Designing a minibinder against the transcriptional regulator BetI

The target is the HTH-type transcriptional regulator BetI: MDELETVKANRIARRQNRKPSRIAQERKLDLIDAAIRDIAAKGYDKVTVSTICEEAGFSRGLIGHYFSSKDALLLEAVETVARRLGDAIRRAAASAGPNPMDRLYAVIHASFTPPGCTAEHMAVWVALTGTARWSPDLRDLYQRIWRGYRTDVGRLLDRAAKSQKIEIDVKVCALAFSQIVEGLWISCNADPDVVSTEEAEECCRTFVNAIFQIRD

The starting binder has 63 residues: VKLSILDYSFFLFNPEIVKEYLELVKGYEGFDDEEKEEVEKEFERLKERYEREEEDDDRRRRR

In silico complex, binder last:
């Protein structure tokens, strides 16, 4: 099967004057995006290699050459969603100017808004949280993502605290912030009519305002 | 499967470094493994520069 995929990629590359490994990566990304949609539509426990192939329009034989299991595919889906969130957050923070509070508000908004977060992306985050305990690779990914998130949020909280000459427990506040975001994704995914993304943003803004004793 | 170092860097708070990062990763999802590896090497250089600038800023603020 790998040879057939390589032959197809080589043919397309020659017609488009493009690198065959790039075309193969685009097909892999199509499978990842199909997995994201399928997880969102069915929940992770009902997703199979076969249902992802149907969603992507690929034969079942082809997916085995890109991914060894649905957990391996989930791992790639999470990495993709995490990078999209990270890029959106960095762009939002950089565009918010030098004020750390404005950067925090921009990070909050980007965390609940496309392109950084969609309803489908929230389902992928929930799938990660629900499977991490029983898969060492997914557990390691979960730990790395949230450790990195807490470190980065902690730096932003620390700058906000210093700029306002307020002493806070940065480690505890960063943990609390990250857990509030994860919990809100879980709630928005479970029932968006109970917790809207607008309400989720308000919840996060209220939390950071309380840390710094801001009423607006 | 090892997580990309790009997951670690959710927040680069230097606007010029963020701009450089966003140009570096433009089209990243379509990059092949070799191209992604080059991006990761350049990201390590960018991260190192960011960390140096943060240490210099902290020292100036304490003085």
């Amino acid at each position: 099967m790998d040879e057939l995929e390589t032959v197809k990629a080589n043919r397309i590359a020659r017609r488009q004057n493009r690198k065959p490994s790039r075309i193969a990566q685009e097909r892999k990304l199509d499978l990842i995006d199909a997995a994201i949609r399928d997880i969102a539509a069915k929940g992770y426990d009902k997703v199979t290699v076969s249902t992802i192939c149907e969603e992507a329009g690929f034969s079942r034989g082809l997916i085995g050459h890109y991914f060894s299991s649905k957990d391996a595919l989930l791992l790639e889906a999470v990495e993709t969603v995490a990078r999209r969130l990270g890029d959106a957050i960095r762009r939002a923070a950089a565009s918010a100017g030098p004020n750390p509070m404005d950067r925090l508000y921009a990070v909050i908004h980007a965390s609940f808004t496309p392109p950084g977060c969609t309803a489908e992306h929230m389902a992928v985050w929930v799938a990660l949280t629900g499977t991490a305990r029983w898969s060492p690779d997914l557990r390691d990914l979960y730990q790395r993502i949230w450790r990195g998130y807490r470190t980065d949020v902690g730096r932003l909280l620390d700058r906000a605290a210093k700029s306002q000459k307020i002493e806070i427990d940065v480690k505890v506040c960063a943990l609390a912030f990250s857990q509030i975001v994860e919990g809100l994704w879980i709630s928005c995914n479970a029932d968006p009519d109970v917790v809207s993304t607008e309400e989720a943003e308000e919840c996060c803004r209220t939390f950071v305002n309380a840390i710094f004793q801001i009423r607006d | 499967v090892k997580l990309s170092i790009l997951d670690y860097s959710f927040f680069l708070f230097n606007p010029e470094i963020v701009k450089e990062y966003l140009e570096l990763v433009k089209g990243y999802e379509g990059f092949d493994d070799e191209e992604k590896e080059e991006v990761e090497k350049e990201f390590e250089r960018l991260k190192e520069r960011y960390e140096r600038e943060e240490e210099d800023d902290d020292r100036r603020r304490r003085r």

The site on BetI is mostly helical and rich in arginine. The binder's opening loop runs past target R144, R83, I89, R90 and D152 to L156 and R159. Its first helix lies against target D87, R90, R91 and A94, and an acidic stretch beyond it meets target K19, S21 and R22. All structures and binding outcomes here are computed, not measured. Mutations always refer to the binder, and each candidate is compared with the working design, the best so far.

Q: Binder L3 rests against target E79, L141 and R144, F31 against target R22, and Y50 grazes target R155. Is L3→Q + F31→L + Y50→W likely to gain or lose affinity?

A: It is likely to lose a great deal. The binder cannot be placed reliably on the target, so contacts cannot show which mutation is responsible.

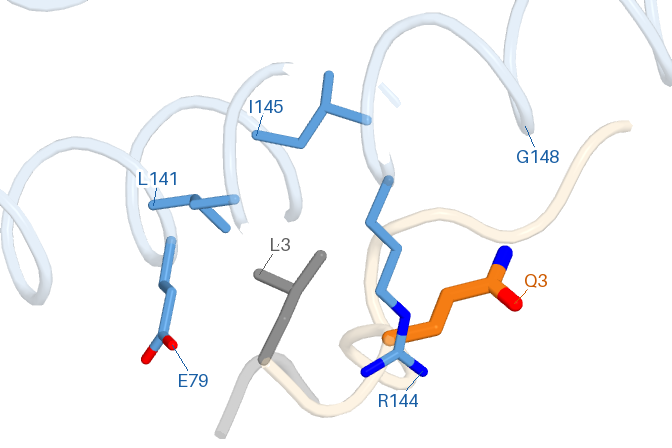
L3→Q is overlaid on the earlier pose near target E79, L141 and R144, with the old side chain gray, the new one orange and target residues blue. Each close-up shows one of several predicted models, with close polar atoms joined by dashes; the discussion ignores those that don't recur across predictions.

Q: Binder S9 only brushes target D152, while F31 leans on target R22. Does S9→Y + F31→Q weaken or strengthen binding?

A: It sharply weakens predicted binding, leaving no dependable pose. Tyrosine may crowd the loop, or glutamine may poorly replace a ring lying against arginine.

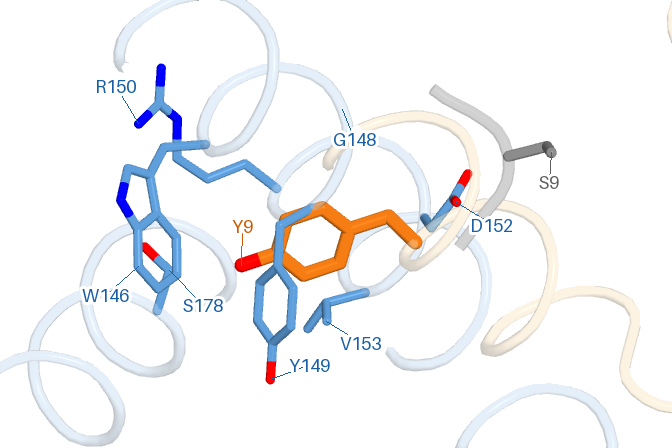
S9→Y is overlaid on the earlier pose near target G148, Y149 and D152.

Q: Binder L22, in the first helix, touches target R91, and F31 touches target R22. Does L22→Y + F31→D outperform the working design?

A: No, it is predicted to do far worse, and its placement is uncertain. An acid near arginine looks attractive, but charge matching does not rescue this pair.

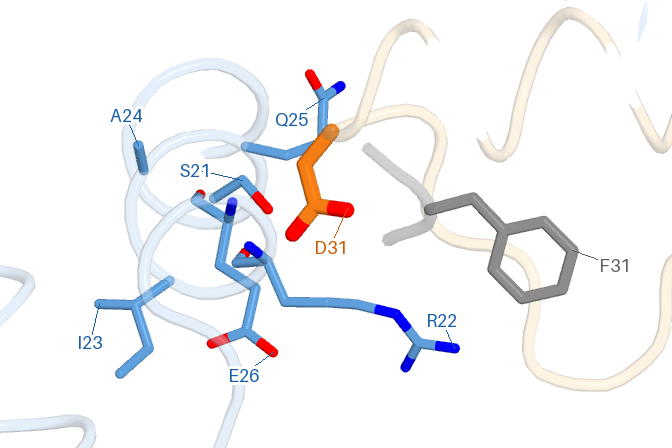
F31→D is overlaid on the earlier pose near target S21, R22 and Q25.

Q: Binder D7 has no steady partner, and L22 lies against target R91. Does D7→F + L22→Q strengthen binding?

A: No, modelled binding gets much weaker, with no trustworthy pose. Losing leucine's nonpolar contact could matter, as could removing a negative charge near this positive surface.

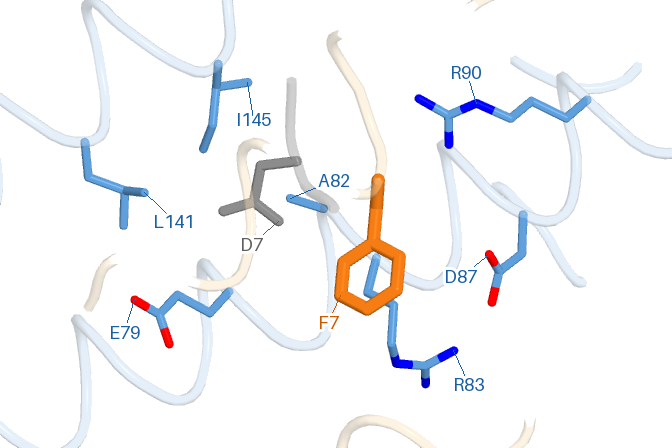
D7→F is shown with target E79, R83, L141 and I145.

Q: Binder D32 and E34 form salt bridges with target K19, and D32 also hydrogen-bonds to target S21. Is D32→E + E34→L likely to gain or lose affinity?

A: A large loss is likely, and no clear bound arrangement emerges. Leucine cannot form a salt bridge, and glutamate may be too long for aspartate's place.

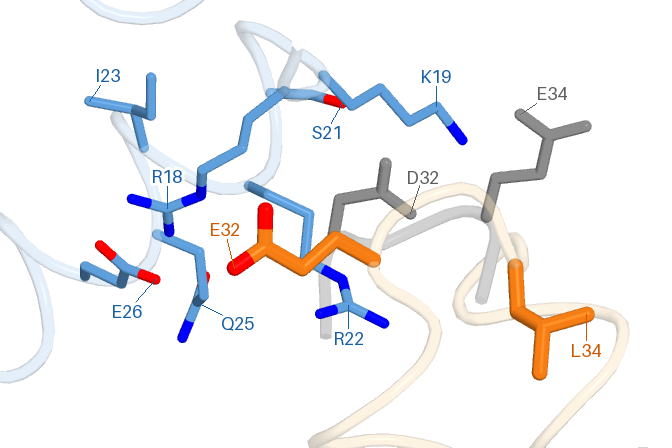
D32→E + E34→L is overlaid on the earlier pose near target K19 and S21.

Q: Binder L6 touches target R83, F11 touches target I89 and D152, and E29 pairs with target R83 and R84. Does L6→D + F11→M + E29→P weaken or strengthen binding?

A: It greatly weakens predicted binding. Without a reliable pose the cause is unclear, though proline removes a charge and restricts the backbone, while aspartate sacrifices nonpolar surface.

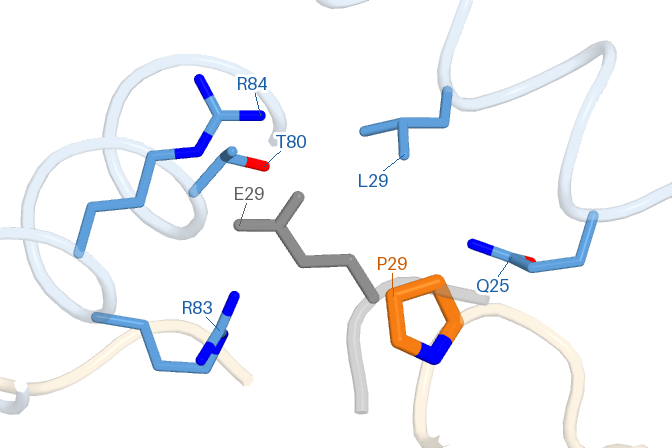
E29→P is overlaid on the earlier pose near target Q25, R83 and R84.

Q: Binder F13 sits against target L156 and R159, while D32 and E35 pair with target K19 and R22 respectively. Does F13→V + D32→L + E35→K outperform the working design?

A: No, it falls far behind in the prediction and cannot be positioned with confidence. Removing both acids and putting lysine near target R22 plausibly spoils the charge match.

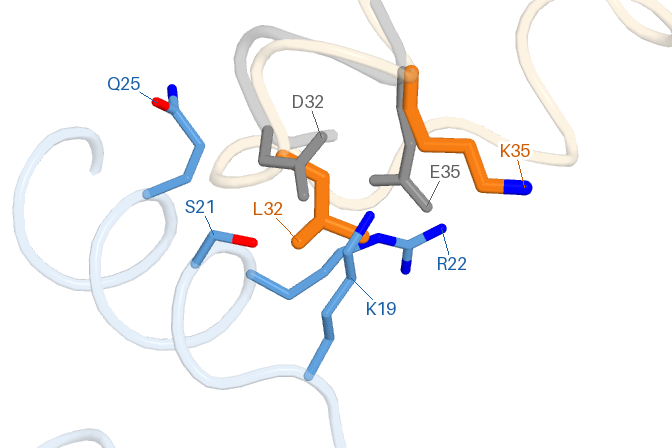
D32→L + E35→K is overlaid on the earlier pose near target K19, S21 and R22.

Q: Binder F13 contacts target L156 and R159, and G30 skims target R22 and Q25. Does F13→Y + G30→E strengthen binding?

A: Yes, predicted binding strengthens, and this becomes the working design. Y13 keeps the old contacts, reaches target R155 and makes a backbone hydrogen bond with target R103. E30 makes one with target R22, and its charge may suit that basic patch. Either mutation could be responsible.

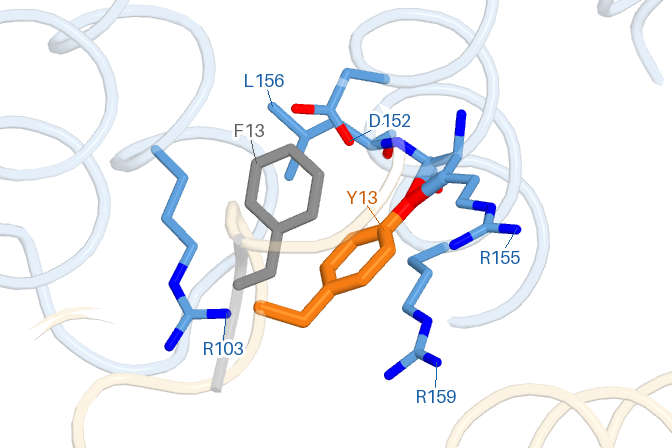
F13→Y is shown with target R103, R155, L156 and R159.

Q: Binder L12 nestles among target I89, R90, A93, D152 and L156, and D32 engages target K19 and S21. Is L12→F + D32→E likely to gain or lose affinity?

A: It is likely to lose heavily. F12 retains leucine's neighbours, whereas E32 keeps a hydrogen bond to target S21 but loses the salt bridge to target K19. Side-chain length may therefore matter at 32, although the bulkier ring at 12 could share the blame.

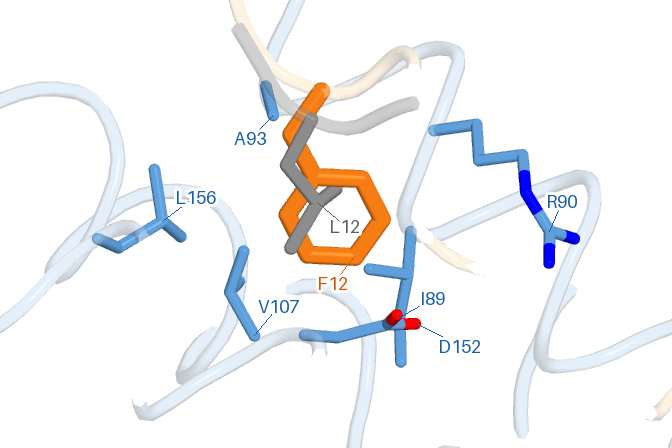
L12→F is shown with target I89, R90, A93 and L156.

Q: Binder L3 touches target L141 and R144, F10 now only grazes target D152 and R155, and Y13 lies along target R155, L156 and R159. Does L3→S + F10→Y + Y13→D weaken or strengthen binding?

A: It strengthens modelled binding, and all three mutations carry forward. S3 makes a backbone hydrogen bond with target R144, and Y10 settles against target G86, I89, R90, Y149 and D152. D13 forms a salt bridge with target R159. The seated ring and new charge pair may outweigh the lost nonpolar contacts.

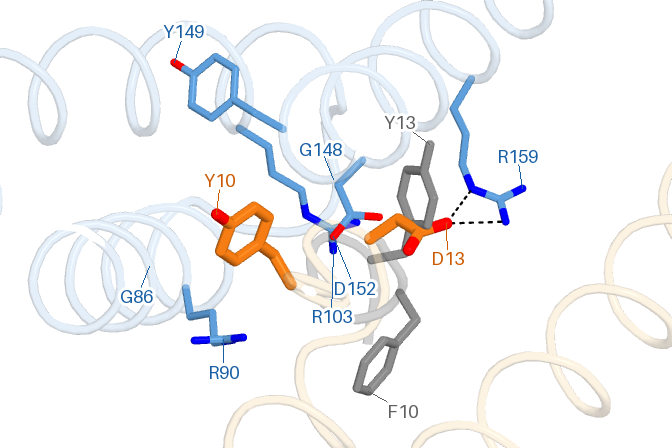
Y13→D + F10→Y is shown with target G86, R90, D152 and R159.

Q: Binder D13 pairs with target R159. In the first helix, V18 touches target R90 and A94, and V25 brushes target D87. Does D13→Y + V18→E + V25→R outperform the working design?

A: No, its expected binding is far weaker, despite salt bridges from E18 to target R103 and R25 to target D87. Y13 loses aspartate's bridge, E18 gives up valine's packing, and R25 approaches the like charges of target R83 and R90. Tyrosine served at 13 earlier, which casts some suspicion on the helix mutations.

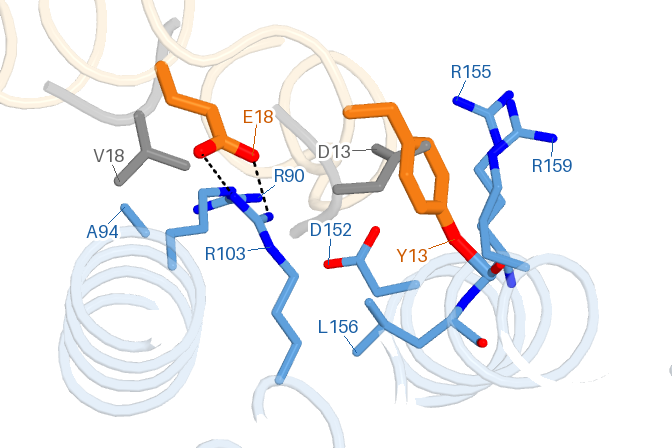
D13→Y + V18→E is shown with target R90, A94, R103 and R159.

Q: Binder S9 lightly contacts target R90 and D152, and V18 rests on target R90 and A94. Does S9→P + V18→I strengthen binding?

A: Yes, computed binding improves, and both mutations are kept. P9 makes a backbone hydrogen bond with target R90, while I18 retains valine's partners. Proline may steady the loop, and isoleucine may fill the space better.

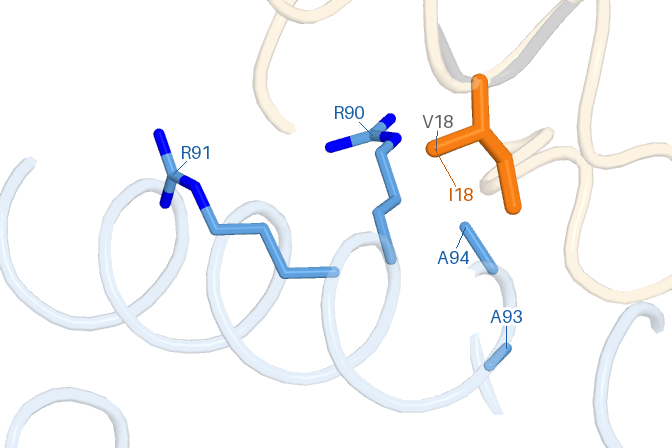
V18→I is shown with target R90, R91, A93 and A94.

Q: Binder Y10 lies among target G86, I89, R90, Y149 and D152, and D57, in the second helix, pairs with target R159. Is Y10→F + D57→E likely to gain or lose affinity?

A: Likely neither; predicted affinity holds, and the working design stays. F10 keeps the same neighbours, suggesting that the hydroxyl is dispensable. E57 touches target R159 without the salt bridge.

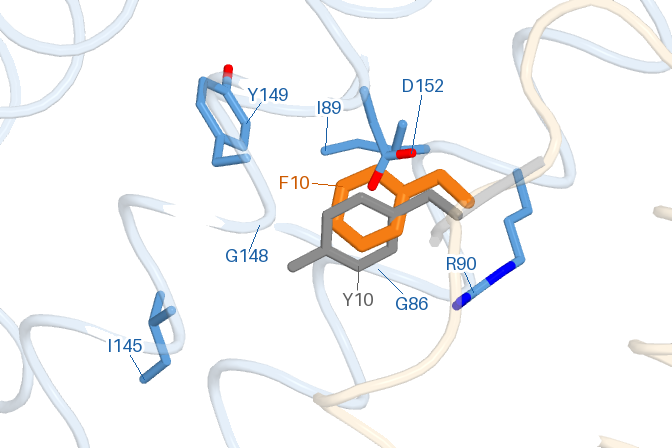
Y10→F is shown with target G86, I89, R90, Y149 and D152.

Q: Binder P9 has a backbone hydrogen bond with target R90, and D32 holds target K19 and S21. Does P9→E + D32→W weaken or strengthen binding?

A: It weakens predicted binding severely, and no convincing pose remains. Every candidate replacing D32 has fared badly, which suggests a need for a short acid, though each also carries other mutations.

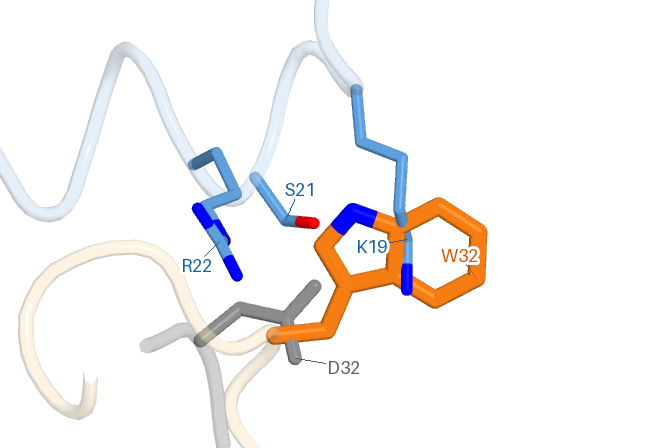
D32→W is overlaid on the earlier pose near target K19, S21 and R22.

Q: Binder Y8 lies against target G148 and T151, and Y10 against target G86, I89, R90, Y149 and D152. Does Y8→G + Y10→F outperform the working design?

A: Yes, it is predicted to bind better, and both mutations stay. G8 merely brushes target D152, while F10 keeps most of tyrosine's contacts and meets target G148 instead of Y149. The earlier neutral candidate containing Y10→F points tentatively to glycine, perhaps through added backbone freedom. The contacts alone do not explain the gain.

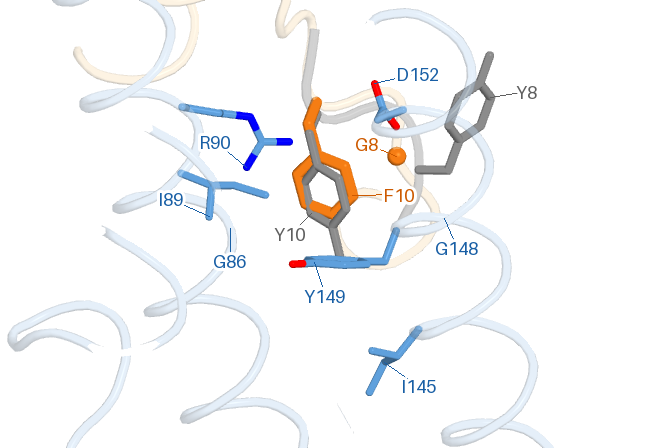
Y10→F + Y8→G is shown with target I89, R90, G148 and D152.

The best design carries L3→S + Y8→G + S9→P + F13→D + V18→I + G30→E. It has a confidently modelled interface and is predicted to bind far better than the start: VKSSILDGPFFLDNPEIIKEYLELVKGYEEFDDEEKEEVEKEFERLKERYEREEEDDDRRRRR

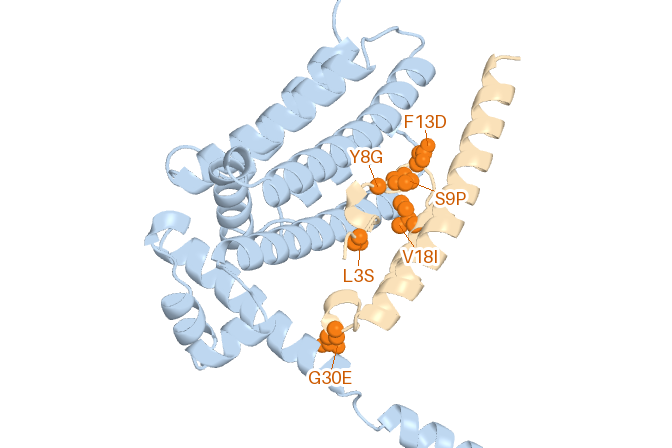
The final complex shows the target in pale blue and the binder in pale orange, with side chains that differ from the start as orange spheres.

For BetI, the predictions favor a nonpolar centre flanked by acids. At the centre, the binder does well with phenylalanine or tyrosine at 10, leucine at 12 and a branched nonpolar residue at 18, together covering target G86, I89, R90, A93 and A94. Glycine at 8 and proline at 9 appear to suit the adjoining loop. Around this centre, binder D13 pairs with target R159, E29 with target R83 and R84, D32 and E34 with target K19, and E35 with target R22.

The predictions disfavor candidates that lengthen or replace binder D32, strip its neighbouring acids, substitute F31 or L22, or put charges at 18 and 25. Because the mutations always come in groups, these preferences are inferences about each position.